# Interface mutations in a minibinder against a MafI family immunity protein

## The starting interface

The starting design was a 93-residue minibinder that laid three helices against a largely helical, acidic surface of a MafI family immunity protein from Rathayibacter. All structures and effects reported here were computed by prediction, and none was measured.

Target sequence: MDKKLQALREQQLSDLLERTIGMMNPDQAQRVTDYLDHGEYALCLDQLAYELSEIDEPLPTNVIQTIVSLGTTMGLDPRSWQVLRSE

Starting design: NAARARARRFRRRNLTPGEEYVVDQLEELDQQYREWIYDNPPLLPSPEVRELIQAFKRNRKKARESDDLDEAFELLRRLERIIAELEAFAARQ

A model of the two together, with the target as the first chain:
């Protein structure tokens, strides 16, 4: 992966995590951040969507929109975010 | 795929073979559970499904936290049975 693209993915996912980490317990957050720490950006996003789907509360619309945009760009299975509920 | 193989390698730091087996099987069962959830959105409100989901989540948490291999193996078997029950419920619809 191109170093410029890597830096962009790090920034995008770090920003998204900052906005969502308070919604997850520490174990959930750790499973997501482990992927980011090892440069597995698609798995990081996929895992984040999964951990958020286990929360029984609706998510902010802009969080879901960001997940959809990044997931589409990274070629993730759309089912990763189709179960998420928006506010 | 190659990304998942890489992820397994960095997760397996300092694990015994038995612990690696538990981690791998738990990950596999969690993927099967995810696929069932993704494949069955209209069933998710069902009280029977919600009870099974709660049971899955409780036993998954216990398995992740277990430091006793015999306990962990029993918890894996419970997760398998819960997935089988979810599949059977969907088949009856």
């Amino acid at each position: 992966m191109d170093k410029k693209l890597q830096a962009l993915r790090e920034q995008q996912l770090s920003d998204l995590l900052e906005r969502t980490i308070g919604m997850m317990n520490p174990d959930q957050a750790q499973r997501v951040t482990d992927y980011l720490d090892h440069g597995e950006y698609a798995l990081c996003l996929d895992q984040l969507a999964y951990e958020l789907s286990e929360i029984d509360e609706p998510l902010p619309t802009n969080v879901i929109q960001t997940i959809v945009s990044l997931g589409t760009t990274m070629g993730l299975d759309p089912r990763s975010w189709q179960v998420l509920r928006s506010e | 795929n190659a990304a998942r193989a890489r992820a397994r390698r960095f997760r397996r730091r300092n694990l015994t073979p038995g612990e690696e087996y538990v981690v791998d099987q738990l990950e596999e069962l969690d993927q099967q559970y995810r696929e069932w959830i993704y494949d069955n959105p209209p069933l998710l409100p069902s009280p029977e499904v919600r009870e099974l989901i709660q049971a899955f989540k409780r036993n998954r948490k216990k398995a992740r936290e277990s430091d006793d291999l015999d306990e962990a193996f029993e918890l894996l078997r419970r997760l398998e049975r819960i997935i089988a029950e979810l599949e059977a419920f969907a088949a009856r619809q």

On the binder's first helix, Phe10 rested against target Asp34, Tyr35 and His38. On the second, Asp30, Tyr33 and Arg34 gathered around target Tyr50, while Glu35, Tyr38 and Asp39 met target Arg79. The third helix brought Lys57 and Arg60 to target Glu54, and Arg64 to target Arg31.

## Around target Tyr50

Trial 1 put lysine in place of Arg60 and tyrosine in place of Arg64 in the binder, which seemed to diminish predicted affinity greatly. Lys60 kept the arginine's hydrogen bond to target Tyr50 and salt bridge to Glu54, but lay near the like charge of target Arg31, against which Tyr64 packed. The binder shifted, and its Phe10 lost contact with target Asp34 and Tyr35. Repulsion or the loosened first helix may have been responsible, but the two mutations could not be separated.

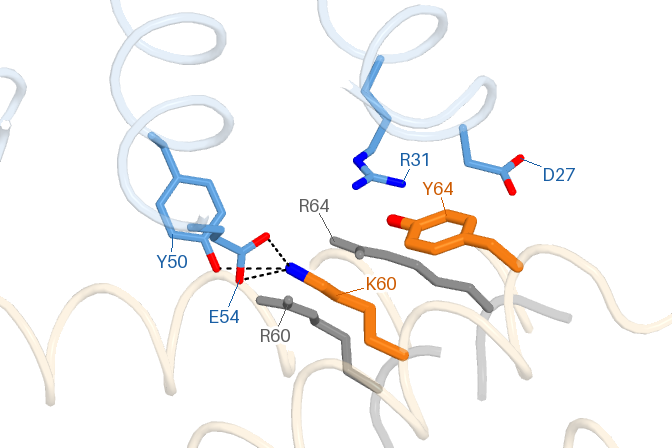
Lysine in place of Arg60 and tyrosine in place of Arg64, with old side chains gray, new ones orange, and target Asp27, Arg31, Tyr50 and Glu54 blue. Dashes in these pictures mark polar contacts in a single prediction; the text counts only contacts that most of the models share.

In trial 2, arginine in place of Asp30 and leucine in place of Glu35 appeared to impair modelled binding severely. Binder Asp30 had hydrogen-bonded to target Tyr50, and Glu35 had paired with target Arg79. The variant could not be placed reliably, so its contacts were unknown, although leucine cannot form a salt bridge and arginine brings a longer side chain of reversed charge.

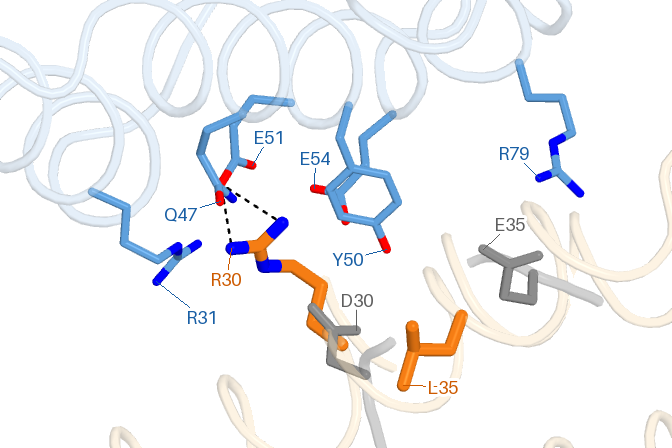
Arginine in place of Asp30 and leucine in place of Glu35, with target residues including Tyr50, Glu54 and Arg79.

Against the target, the form with arginine in place of Tyr33, trial 3, was predicted to perform far worse than the running best, still the starting design. The binder's tyrosine had packed against target Tyr50, and no dependable pose emerged without it. A flexible, charged side chain was probably a poor substitute for contact between aromatic rings.

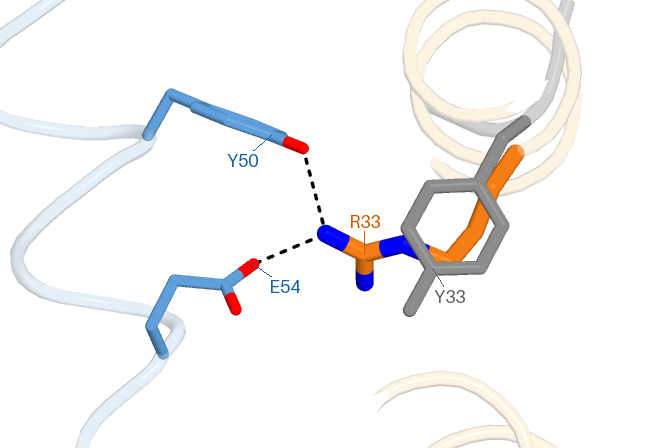
Arginine in place of Tyr33, with target Tyr50 and Glu54.

Trial 4, lysine in place of Arg34, seemed to enhance predicted affinity. Binder Lys34 preserved the salt bridge with target Asp46 and the packing against Tyr50, giving up a hydrogen bond to the Asp46 backbone. Its smaller charged group may have fitted more easily, though the contacts alone did not explain the gain. This variant became the running best.

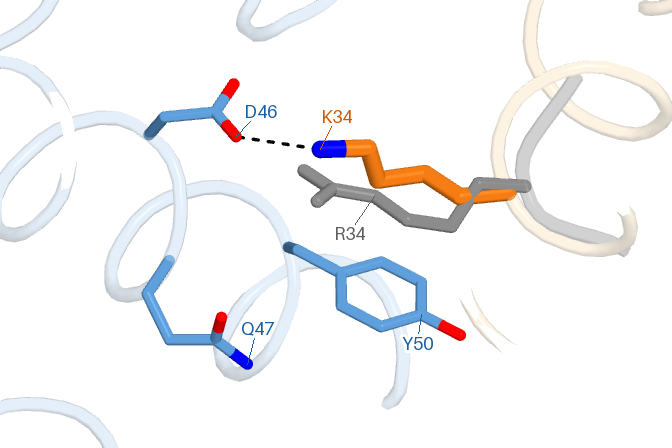
Lysine in place of Arg34, with target Asp46, Gln47 and Tyr50.

## The flanks at target Glu54, Tyr35 and Arg79

Arginine in place of Lys57, in trial 5, appeared to impair computed binding greatly. The binder's lysine had lain against target Glu54, whereas the arginine, in a shifted pose, paired with target Asp34 and Glu40 and touched Tyr35. Binder Phe10 lost target Tyr35, and binder Glu35 lost target Arg79. The new salt bridges apparently did not compensate for the disturbed arrangement.

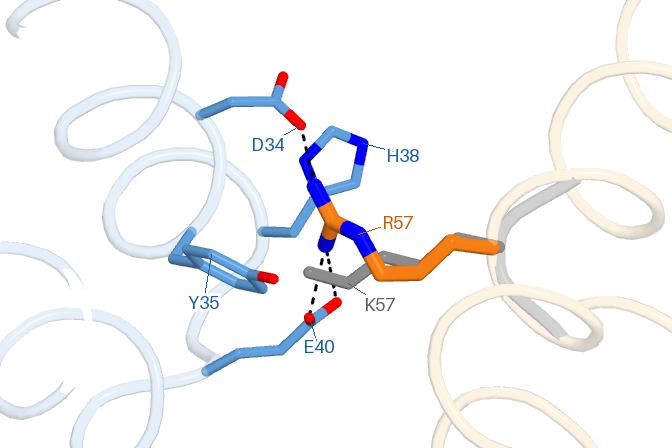
Arginine in place of Lys57, with target Asp34, Tyr35, His38 and Glu40, and the old binder laid onto the new pose.

In trial 6, the form with asparagine in place of Arg11 was predicted to perform on a par with the running best. Binder Arg11 had hydrogen-bonded to and packed against target Tyr35, while the shorter asparagine only grazed target Asp34. The arginine's contacts therefore looked dispensable, but the mutation was not carried forward.

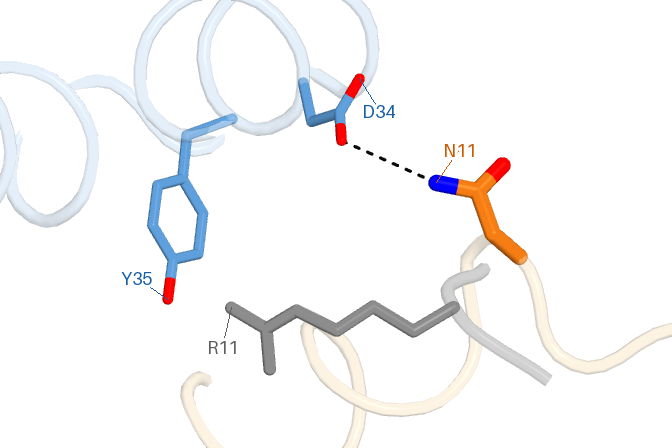
Asparagine in place of Arg11, with target Asp34 and Tyr35.

Trial 7 put asparagine in place of Tyr38, which seemed to diminish expected affinity sharply. The binder's ring had lain across target Arg79, Ser80 and Val83, and the variant's position on the target was uncertain. A small polar amide presumably could not cover the same surface.

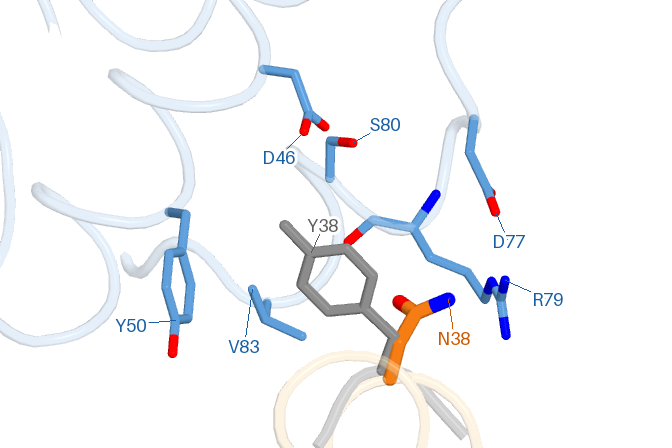
Asparagine in place of Tyr38, laid onto the earlier design's pose, with target residues including Arg79, Ser80 and Val83.

## The third helix, from target Arg31 to Asp56

In trial 8, glutamine in place of Arg9 and lysine in place of Arg60 appeared to impair predicted binding severely. Binder Arg9 had made no consistent contact, whereas Arg60 had linked target Tyr50 and Glu54. The variant had no reliable pose. Together with trial 1, this cast suspicion on Lys60, whose amine offers fewer hydrogen-bonding directions than a guanidinium group, although it was never tested alone.

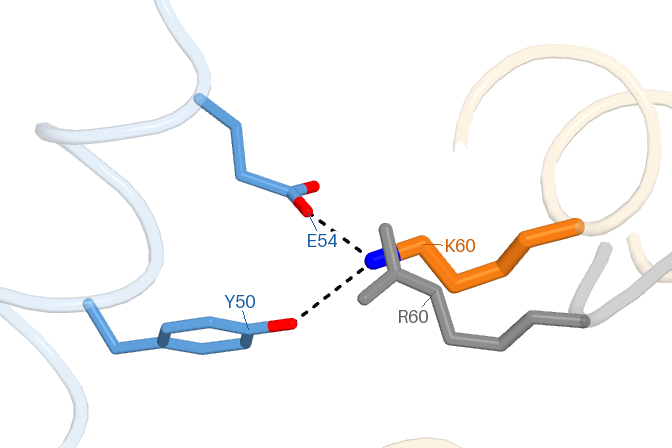
Lysine in place of Arg60, with target Tyr50 and Glu54.

Trial 9 combined arginine in place of Lys57 with tyrosine in place of Arg64, a form that performed far worse in the predictions than the running best. The binder adopted a different pose, with Arg57 again at target Asp34, Tyr35 and Glu40 instead of Glu54. Tyr64 did not retain the contact with target Arg31. The resemblance to trial 5 suggested a similar displacement, which the tyrosine did not remedy.

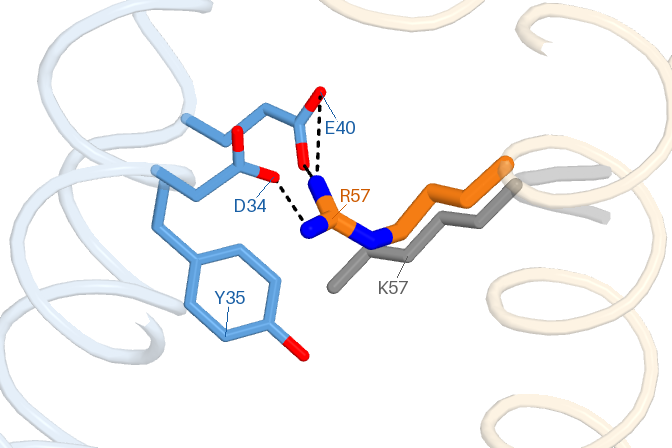
Arginine in place of Lys57, with target Asp34, Tyr35 and Glu40, and the old binder superimposed on the new pose.

Glycine in place of Arg64, trial 10, seemed to diminish modelled affinity greatly. Binder Arg64 had packed against target Arg31 despite their like charges, and glycine left that contact vacant. Binder Lys57 regained a hydrogen bond to the backbone of target Glu54, but the first helix lost packing against target Asp34, Tyr35 and Leu43. The arginine's packing may have outweighed its repulsion, and glycine may also have destabilized the helix.

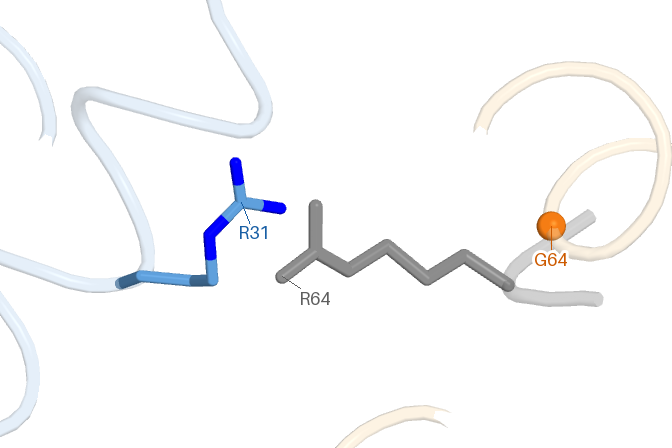
Glycine in place of Arg64, with target Arg31.

In trial 11, aspartate in place of Pro45 and arginine in place of Lys57 appeared to improve predicted binding. Binder Arg57 kept the lysine's packing against target Glu54, hydrogen-bonded to its backbone, and formed salt bridges with both Glu54 and Asp56. Binder Arg50 also paired with target Asp56. Position 45, in a binder loop, had no lasting contact before or after, yet it was the only difference from trial 5. Replacing the rigid proline may have let the third helix present Arg57 to this acidic pair. Both mutations joined Lys34 in the running best.

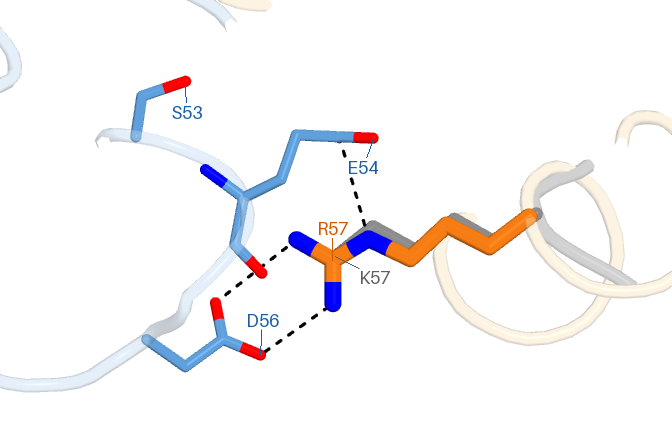
Arginine in place of Lys57, with target Ser53, Glu54 and Asp56.

## Across the interface, from target His38 to Val83

The form in trial 12, with glycine in place of Phe10 and glutamate in place of Arg64, was predicted to perform far worse than the running best. Binder Glu64 formed a salt bridge with target Arg31 but approached the like charge of target Asp27. Gly10 gave up the ring's packing against target Asp34, Tyr35 and His38, although binder Arg4 now reached Tyr35. Loss of the ring was a plausible cause, but either mutation could have contributed.

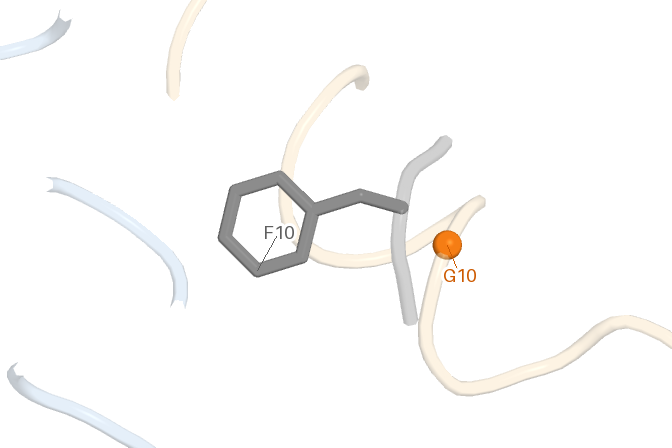
Glycine in place of Phe10, with the old binder laid onto the new pose and no target residue near enough to draw.

Trial 13, alanine in place of Arg60, seemed to diminish computed affinity greatly. The hydrogen bond to target Tyr50 and the salt bridge to target Glu54 disappeared, and the binder settled in a different pose. This single mutation suggested that the long, charged side chain helped fix the binder's orientation.

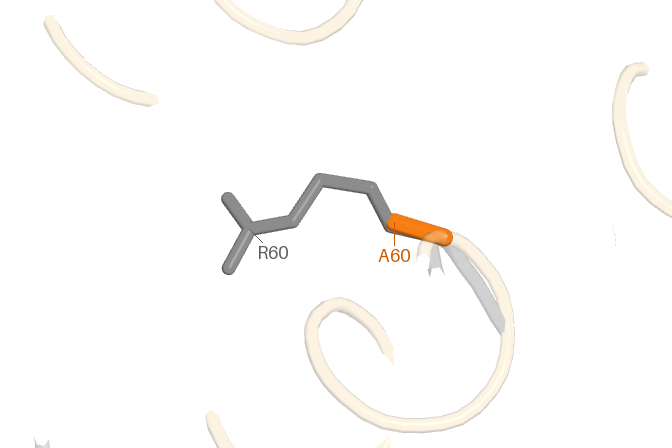
Alanine in place of Arg60, with the old binder laid onto the new pose and no target residue within drawing range.

In trial 14, histidine in place of Glu27 and valine in place of Pro41 appeared to impair modelled binding. Binder position 27, on the second helix, made no consistent contact in either form, and loop position 41 only brushed target Val83 in both. Nevertheless, the pose shifted, and the first helix lost contacts with target Tyr35, Glu40 and Leu43. The local contacts did not explain the result, which may have been indirect.

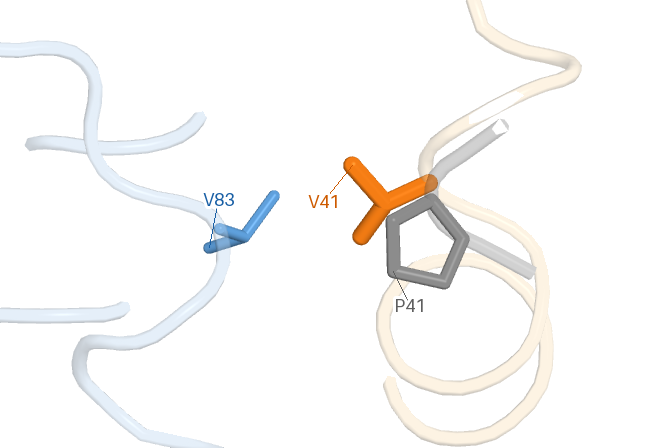
Valine in place of Pro41, with target Val83.

Against the target, the form with tyrosine in place of Phe10 and glutamine in place of Arg57, trial 15, was predicted to perform far worse than the running best. No trustworthy pose was obtained. Neutral glutamine could not reproduce the salt bridges to target Glu54 and Asp56, and the added hydroxyl may have crowded the patch around target Tyr35. Their separate effects remained unknown.

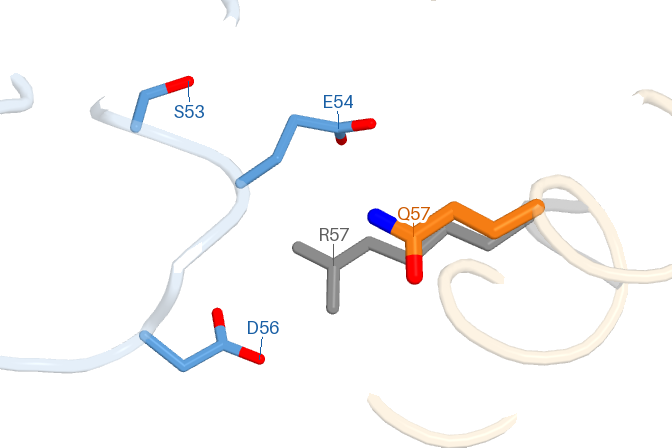
Glutamine in place of Arg57, laid onto the earlier design's pose, with target Ser53, Glu54 and Asp56.

Trial 16 put lysine in place of Asp30 and methionine in place of Arg57, which seemed to diminish predicted affinity severely. In a different pose, binder position 30 left target Tyr50 for Leu43, and position 57 left target Glu54 and Asp56 for Asp34, Tyr35 and His38. Together, the mutations probably removed polar contacts that had held the helices in register.

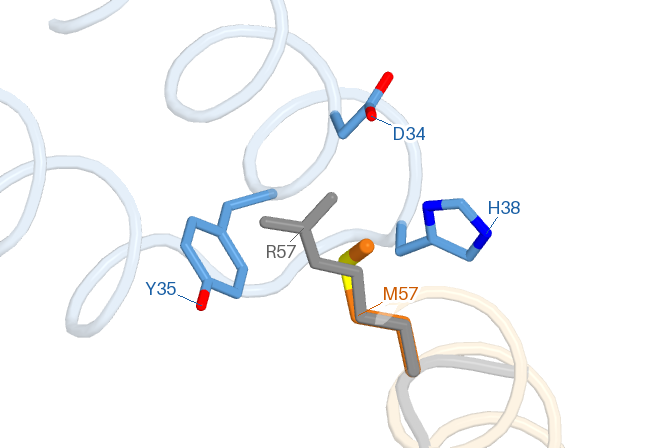
Methionine in place of Arg57, with target Asp34, Tyr35 and His38, and the old binder laid onto the new pose.

## The interface as a whole

The best design overall came from trial 11 and carried lysine in place of Arg34, aspartate in place of Pro45 and arginine in place of Lys57. It was predicted to bind far better than the starting design, and its interface was modelled with confidence.

Final design: NAARARARRFRRRNLTPGEEYVVDQLEELDQQYKEWIYDNPPLLDSPEVRELIQAFRRNRKKARESDDLDEAFELLRRLERIIAELEAFAARQ

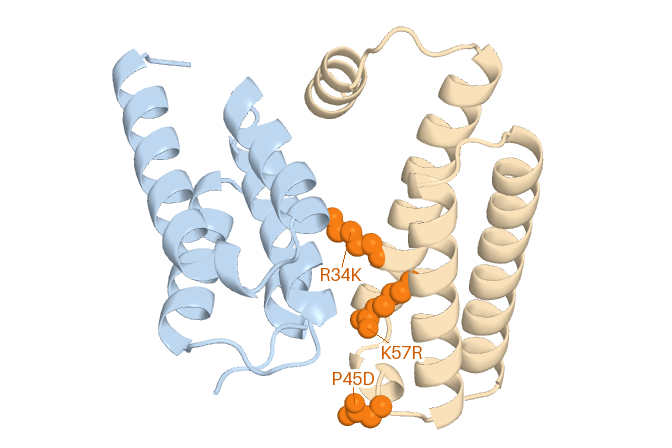
The whole final complex, with the target pale blue, the binder pale orange and the side chains that differ from the start as orange spheres.

The predictions favored a binder that surrounded target Tyr50 with an aspartate at position 30, an aromatic ring at 33, a lysine at 34 that also reached target Asp46, and an arginine at 60 that also reached target Glu54. On the flanks, they favored Phe10 against the patch around target Tyr35, and Tyr38 with acidic residues at 35 and 39 against target Arg79. Arginine at binder position 57 suited target Glu54 and Asp56, but only when Asp45 accompanied it. Binder Arg64 was best retained despite the neighboring positive charge, whereas position 11 tolerated asparagine.

The predictions disfavored exchanging the rings at binder positions 33 and 38 for the charged or polar residues tried, and truncating Arg60 or Arg64. On the weaker evidence of paired mutations, they also argued against a positive charge at 30, lysine at 60, a neutral residue at 57 and changes to Phe10. Every variant that moved the binder from its pose was predicted to bind less well, even when it formed new salt bridges.